Antibody substitutions against a bacterial 1,4-alpha-glucan branching enzyme

The target is a bacterial 1,4-alpha-glucan branching enzyme: MTASHTRTAEGKAHTTTDHEVIRDWAEERGGHPATVKATEEDGHAGILRIDFAPKDEGLDEISWDEFFRKFDESELAFLYQDETSDGKPSRFHKFVRRSSAG

The starting antibody Fv, numbered sequentially along each chain: VH: EVQLVQSGAEVKKPGASVKVSCKASGYTFTSYAMHWVRQAPGQGLEWIGGISVAYGEAKYRRKFQGRVTMTADTSTSTVYMELSSLRSEDTAVYYCTRETPYYYYSFFKYWGQGTLVTVSS VL: DVQVTQSPSSLSASVGDRVTITCRSSQSNSDSDVESYISWYLHKPGKAPQLLIYGNSNRASGVPDRFSGSGSGTDFTLTISSLQPEDFATYYCLQLYGFTWTFGQGTKVEIK

Folding the sequences together gives this model.
Amino acid sequence: MTASHTRTAEGKAHTTTDHEVIRDWAEERGGHPATVKATEEDGHAGILRIDFAPKDEGLDEISWDEFFRKFDESELAFLYQDETSDGKPSRFHKFVRRSSAG
Amino acid sequence: EVQLVQSGAEVKKPGASVKVSCKASGYTFTSYAMHWVRQAPGQGLEWIGGISVAYGEAKYRRKFQGRVTMTADTSTSTVYMELSSLRSEDTAVYYCTRETPYYYYSFFKYWGQGTLVTVSS
Amino acid sequence: DVQVTQSPSSLSASVGDRVTITCRSSQSNSDSDVESYISWYLHKPGKAPQLLIYGNSNRASGVPDRFSGSGSGTDFTLTISSLQPEDFATYYCLQLYGFTWTFGQGTKVEIK
């Protein structure tokens, strides 16, 4: 865990670069690592996604290894929300720029 | 080429609801979020909310919470925005716009043509 | 909610003038874990908004290089180095903070 991700109250967005946190969050929600097909180049992942059921034909599922390689290479952080406004698991996430440690 | 085509103008009375559609083409519909932005006469642009079209999860600006519902139909590549309990202040041009991620940025590059909704008694 | 304030609300200028528009966000405080960025848009009546700048300073594809953006933290600037006839419009900054988007109130650039 980086020190930068735990400042918000419940129901607010969090950020992390911790691969285990990201994988656990995704898998708890039935998500798999993926990339947008149209953005792939030379066999490398393009824009990263978490693919939740049902299957999305515009996405190629990739391994967590490839996902995190692209994630780290692109200097991304994972912005996510744990719960919807009514307390159910949220699937909201974005990839944002890693901020400098503070 | 990315295109977003919206439904036609609407005239409504106060208290009614309106449902505006936005049909997408030229890209993989489920891979990008869709947002709605409006502009009332003499006012600036105002973000209403957005929807993850693949999963139907939406987030709305607090001011619209409880009056707005966004839905997506993946079989027709169409997003809908329904605004209920209409008031004269809801008279505006409503735009759909596709969120475009690029590296660690997001922005609104592609826009529908706009839909005028007029609320008058 | 995040507040985004543009300055000035309007200005009058001539073709060839240098124009500067500023945008200030209220979210400068303590939530350092959530990065935010400004994008800039041009809007003319009867047309959809047009992206000019993303990520504070990156010019969108096809946008003339007379448009430039700068700034970080809470203070951001759009500059038009030499105003052209087609640049008379209303300009908006847009901030993404978390999952929420907030427009500035707009700056109308009018012909003098």

All structures and binding effects here are computed predictions, not laboratory measurements.

1. Is heavy-chain Y104Q predicted to leave binding unaffected? Result: No, predicted binding drops sharply, and the starting design remains the baseline. In CDR-H3, Y104 rests against target L76, V96 and R97. With glutamine, no reliable bound structure emerges, which suggests that this partly hydrophobic patch needs the broad face of a ring.

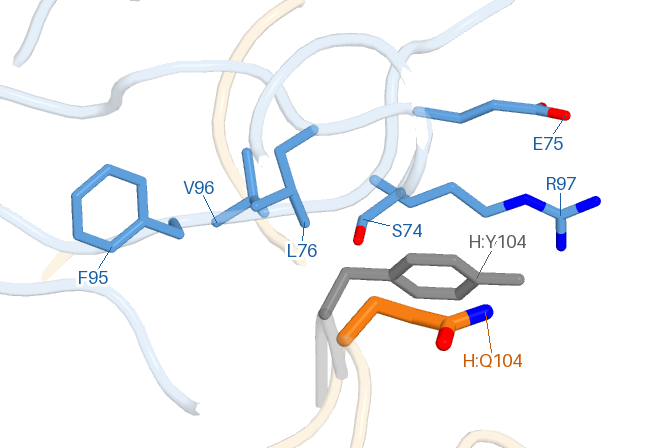
Heavy-chain Y104Q is overlaid on the earlier pose, with the old side chain gray, the new one orange and target residues, including L76, V96 and R97, blue. Dashes in these pictures mark polar contacts in a single prediction; the text goes by what most predictions agree on, which may be fewer bonds.

2. Is heavy-chain T28D+Y55F a neutral change for modelled binding? Result: No, it is predicted to be very detrimental and is dropped. T28 in CDR-H1 touches target G58, while Y55 in CDR-H2 lies against target F52 and R91 and hydrogen-bonds to the F52 backbone. The variant cannot be placed reliably, and either the added charge or the missing hydroxyl could be responsible.

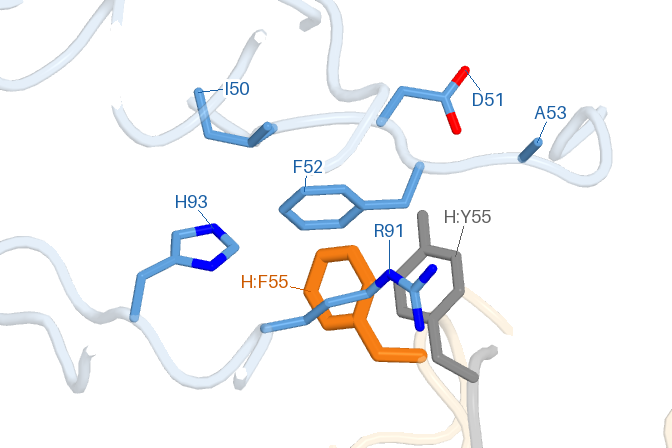
Heavy-chain Y55F is overlaid on the earlier pose near target F52 and R91.

3. Is the heavy-chain S31A variant expected to bind worse than the baseline? Result: No, it is predicted to be about equivalent, and the baseline keeps serine. This CDR-H1 residue hydrogen-bonds to target R49 through its backbone, which alanine also does. The bond from heavy-chain Y55 to the target F52 backbone disappears at little apparent cost.

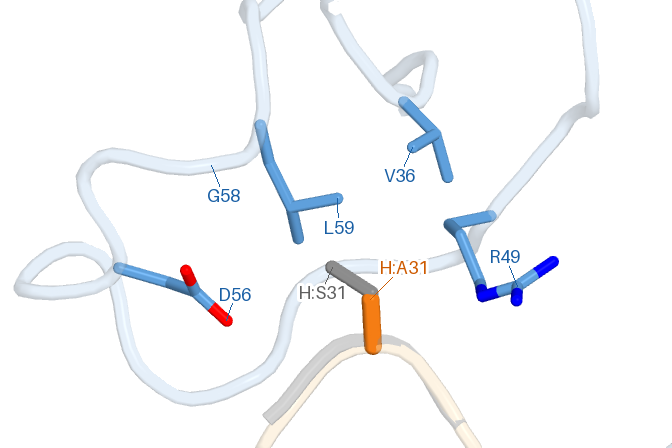
Heavy-chain S31A is shown with target R49, D56 and G58.

4. Does heavy-chain Y55I+Y104N give the target a stronger predicted partner? Result: No, a much weaker one is predicted, and neither substitution stays. The pair removes one ring from target F52 and R91 and another from target L76, V96 and R97, leaving no dependable pose. Lost aromatic packing is a likely cause, though each position's share is unknown.

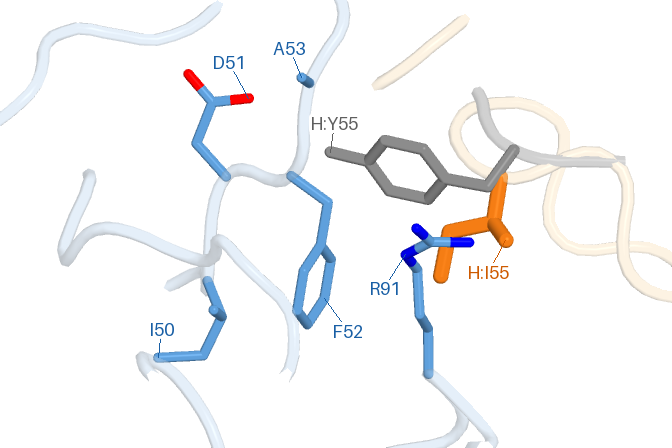
Heavy-chain Y55I is overlaid on the earlier pose near target F52 and R91.

5. Would light-chain F99R leave computed binding unaffected? Result: No, computed binding falls steeply, so F99 stays. This CDR-L3 phenylalanine nestles among target A13, L79, Y80, F92, H93 and K94. Arginine yields no reliable complex, plausibly because it brings a positive charge into a largely hydrophobic site beside a lysine.

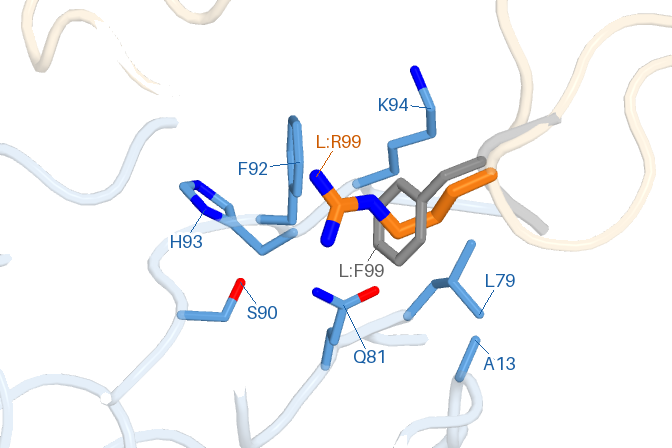
Light-chain F99R is overlaid on the earlier pose near target L79, F92 and K94.

6. Is light-chain F99Y neutral as far as predicted binding goes? Result: No, it is predicted to be detrimental and is set aside. Tyrosine retains the ring that meets target L79, Y80 and F92, and it costs less than arginine, yet its placement is uncertain. The site may lack room or a partner for the hydroxyl.

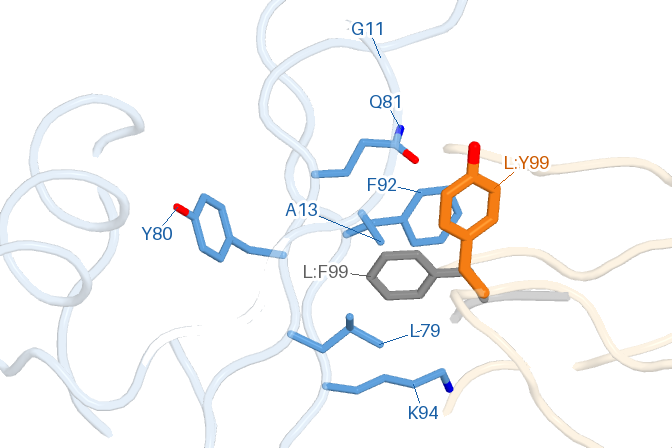
Light-chain F99Y is overlaid on the earlier pose near target A13, L79 and F92.

7. Is the heavy-chain Y104D variant modelled to bind worse than the baseline? Result: Yes, modelled binding is worse, and Y104 remains. Aspartate has no ring to lay against target L76, V96 and R97, and no trustworthy pose results. Attraction to target R97 might explain why it suffers less than glutamine, but that is conjecture.

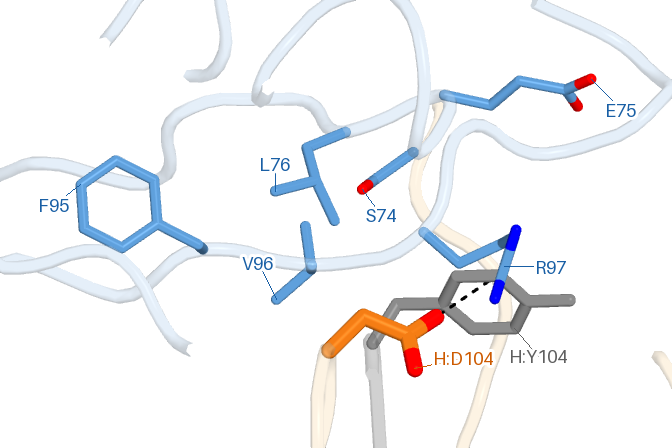
Heavy-chain Y104D is shown with target L76, V96 and R97.

8. Is heavy-chain Y104R expected to make a stronger partner for the target? Result: No, a far weaker one is expected, and the baseline holds. The tyrosine's contacts with target L76, V96 and R97 give way to an unresolved pose. Length alone apparently cannot replace the ring, and arginine may also repel target R97.

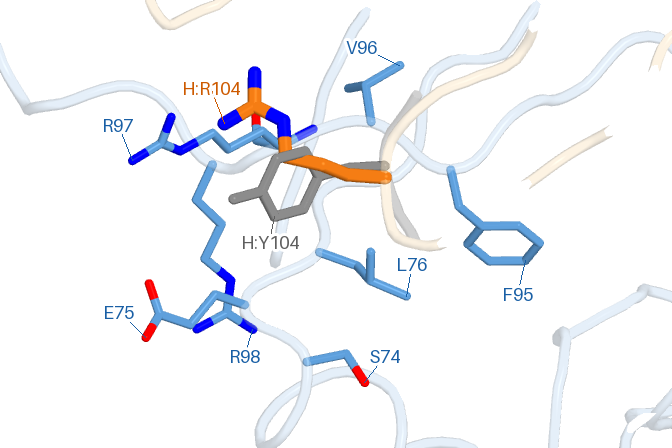
Heavy-chain Y104R is overlaid on the earlier pose near target L76, V96 and R97.

9. Is it true that heavy-chain E99W + light-chain D33S leaves predicted binding unaffected? Result: No, predicted binding drops, and both are discarded. E99 in CDR-H3 forms a salt bridge with target K94, and D33 in CDR-L1 touches target S4. Tryptophan cannot supply that charge pair, but with two substitutions and no reliable structure, the cause stays open.

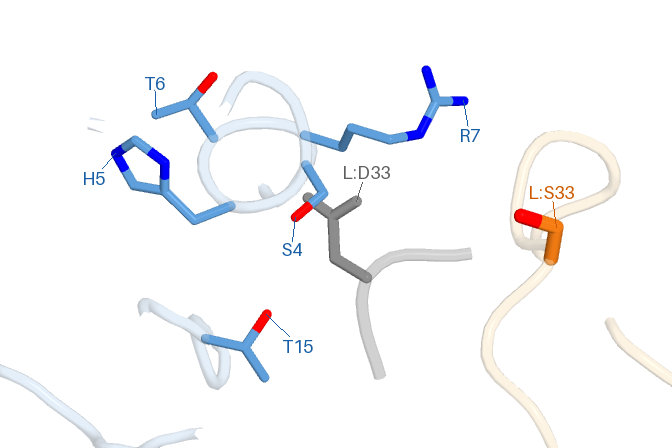
Light-chain D33S is overlaid on the earlier pose near target S4, H5 and T6.

10. Is heavy-chain Y102L+Y103W a neutral change for computed binding? Result: No, it is computed to be beneficial, and both join the baseline. In CDR-H3, Y102 has no lasting target contact and Y103 only grazes target L76 and F95; neither replacement makes a persistent contact. Elsewhere, light-chain E35 gains packing against target R97, and heavy-chain S31 loses its bond to target R49. These contacts do not clearly explain the gain.

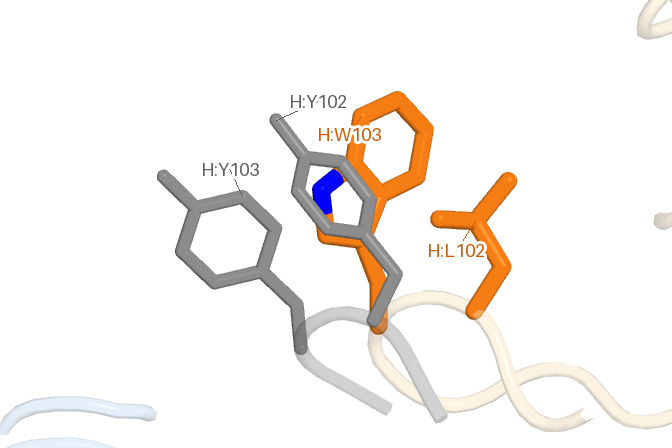
Heavy-chain Y102L+Y103W is shown, with no target residue close enough to draw.

11. Is the heavy-chain P101V variant predicted to bind worse than the baseline? Result: No, predicted binding is far better, and V101 is carried forward. Neither residue holds a stable target contact in this round, but heavy-chain S106 gains a hydrogen bond to target K94. Proline restricts the backbone, so replacing it may let CDR-H3 settle into a more suitable shape.

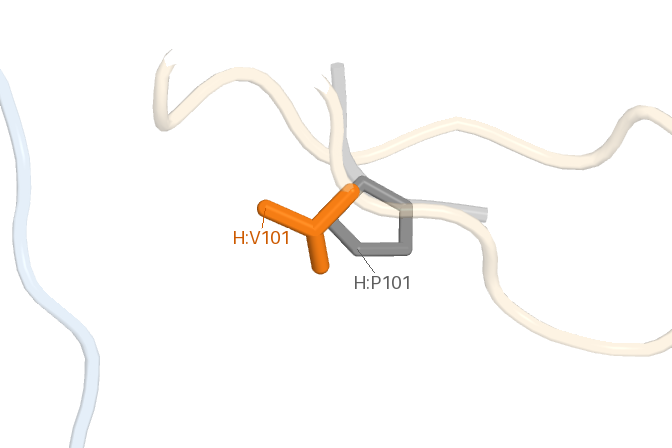
Heavy-chain P101V is shown, with no target residue near enough to appear.

12. Does light-chain V34E give the target a stronger modelled partner? Result: No, a weaker one is predicted, so valine stays. V34 in CDR-L1 sits against target T15 and V96, whereas glutamate keeps only V96. Light-chain D31 and D33 gain hydrogen bonds to target T6 and S4, respectively, but these seemingly cannot offset the lost packing and a charge beside a nonpolar side chain.

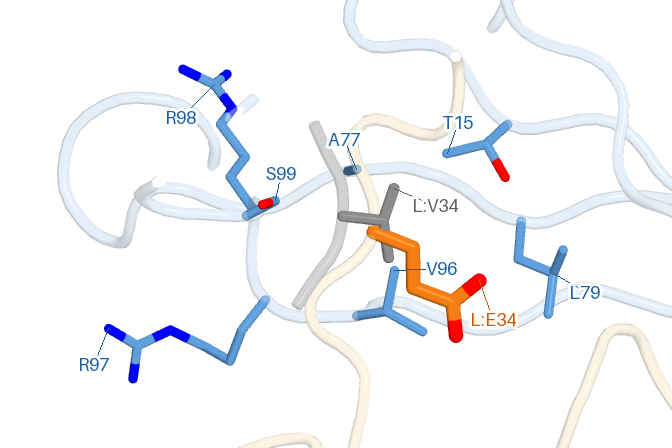
Light-chain V34E is shown with target T15, L79 and V96.

13. Would light-chain D33Y+F99D leave expected binding unaffected? Result: No, expected binding drops greatly, and the pair is rejected. D33 shares a backbone-to-backbone hydrogen bond with target S99, while F99 fills the site around target L79, Y80 and F92. No dependable pose emerges. Burying aspartate there is probably costly, in line with rounds 5 and 6, although D33Y may contribute.

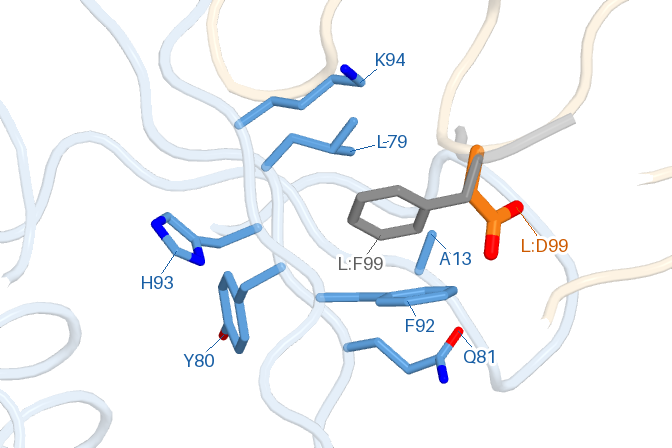
Light-chain F99D is overlaid on the earlier pose near target L79, Y80 and F92.

14. Is heavy-chain S106Y neutral for predicted binding? Result: No, it is predicted to be beneficial and enters the baseline. This CDR-H3 serine hydrogen-bonds to target K94; tyrosine instead lies against K94 and F95 and bonds to the F95 backbone. Heavy-chain T30 gains a hydrogen bond to target D56, and the backbones of heavy-chain S31 and W103 gain bonds to target R49 and R97, respectively. W103 gives up a contact it has acquired with target I47. The larger side chain may seat the loop better along the target strand.

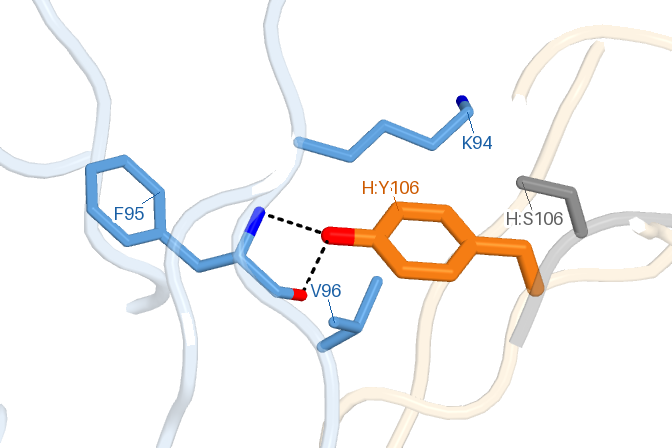
Heavy-chain S106Y is shown with target K94, F95 and V96.

15. Is the heavy-chain A54G variant computed to bind worse than the baseline? Result: No, computed binding is about the same, and alanine is retained. Neither residue at this CDR-H2 position touches the target consistently, so the methyl group seems to matter little.

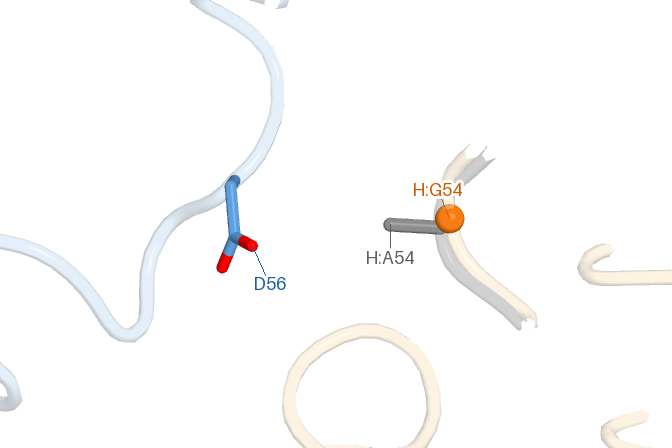
Heavy-chain A54G is shown with target D56.

16. Does heavy-chain Y104E + light-chain G98V make a stronger predicted partner? Result: No, a much weaker one is predicted, and neither is kept. Y104 now lies against target I47, L76, F95 and R97 and hydrogen-bonds to the L48 backbone. Glutamate touches target V96 and R97, forming a salt bridge with the latter. In CDR-L3, G98 only brushes target A13 and L79, while valine presses against E10 and L79. The pose shifts: heavy-chain W103 meets target G46 and K70, and the heavy-chain T30, S31 and W103 bonds from round 14 vanish. A salt bridge seems a poor trade for the ring, though valine's bulk could also drive the shift.

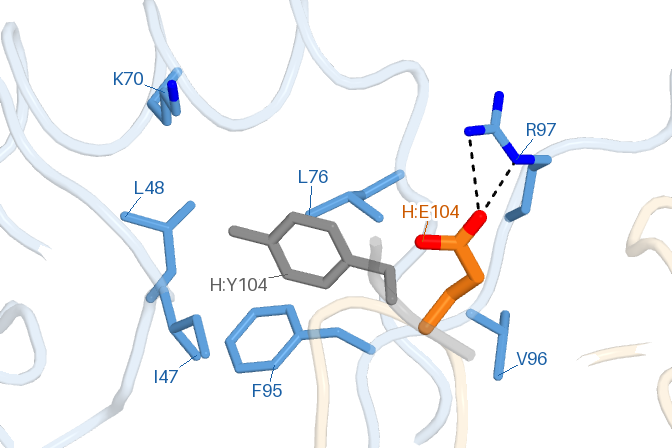
Heavy-chain Y104E is shown with target I47, L76, F95 and R97.

The best design overall carries heavy-chain P101V+Y102L+Y103W+S106Y and is predicted to bind far better than the start, with a confidently modelled interface: VH: EVQLVQSGAEVKKPGASVKVSCKASGYTFTSYAMHWVRQAPGQGLEWIGGISVAYGEAKYRRKFQGRVTMTADTSTSTVYMELSSLRSEDTAVYYCTRETVLWYYYFFKYWGQGTLVTVSS VL: DVQVTQSPSSLSASVGDRVTITCRSSQSNSDSDVESYISWYLHKPGKAPQLLIYGNSNRASGVPDRFSGSGSGTDFTLTISSLQPEDFATYYCLQLYGFTWTFGQGTKVEIK

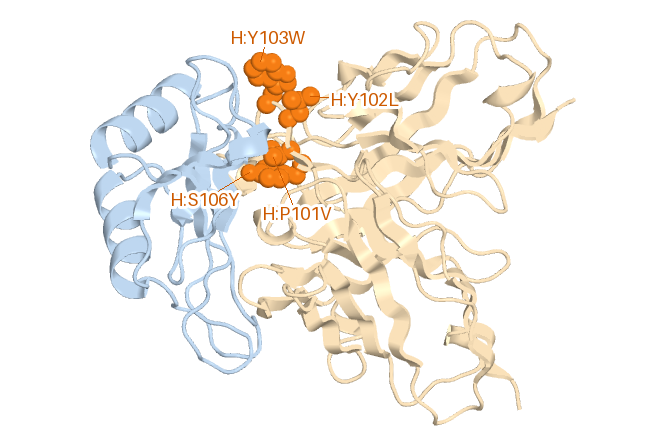
The whole final complex shows the target in pale blue, the binder in pale orange and side chains that differ from the start as orange spheres.

The predictions favor aromatic side chains around the target strand from H93 to R97: phenylalanine at light-chain 99 and tyrosines at heavy-chain 104 and 106. They also favor valine at light-chain 34 and at heavy-chain 101, which touches target I47 in the final complex. Heavy-chain L102 and W103 are supported only as a pair.

Around this core, the modelled interface matches acids to bases, with heavy-chain E99 meeting target K94 and light-chain E35 meeting target R97. Heavy-chain Y55 covers target F52 and R91, heavy-chain E57 hydrogen-bonds to target Q81 and S90, and heavy-chain Y105 bonds to target R97, though none of these five binder residues is tested alone. Heavy-chain 31 and 54 tolerate the small substitutions tried.

The predictions argue against charged or amide side chains at heavy-chain 104, a charge or even an added hydroxyl at light-chain 99, and glutamate at light-chain 34. At these sites, they favor preserving close aromatic and nonpolar packing.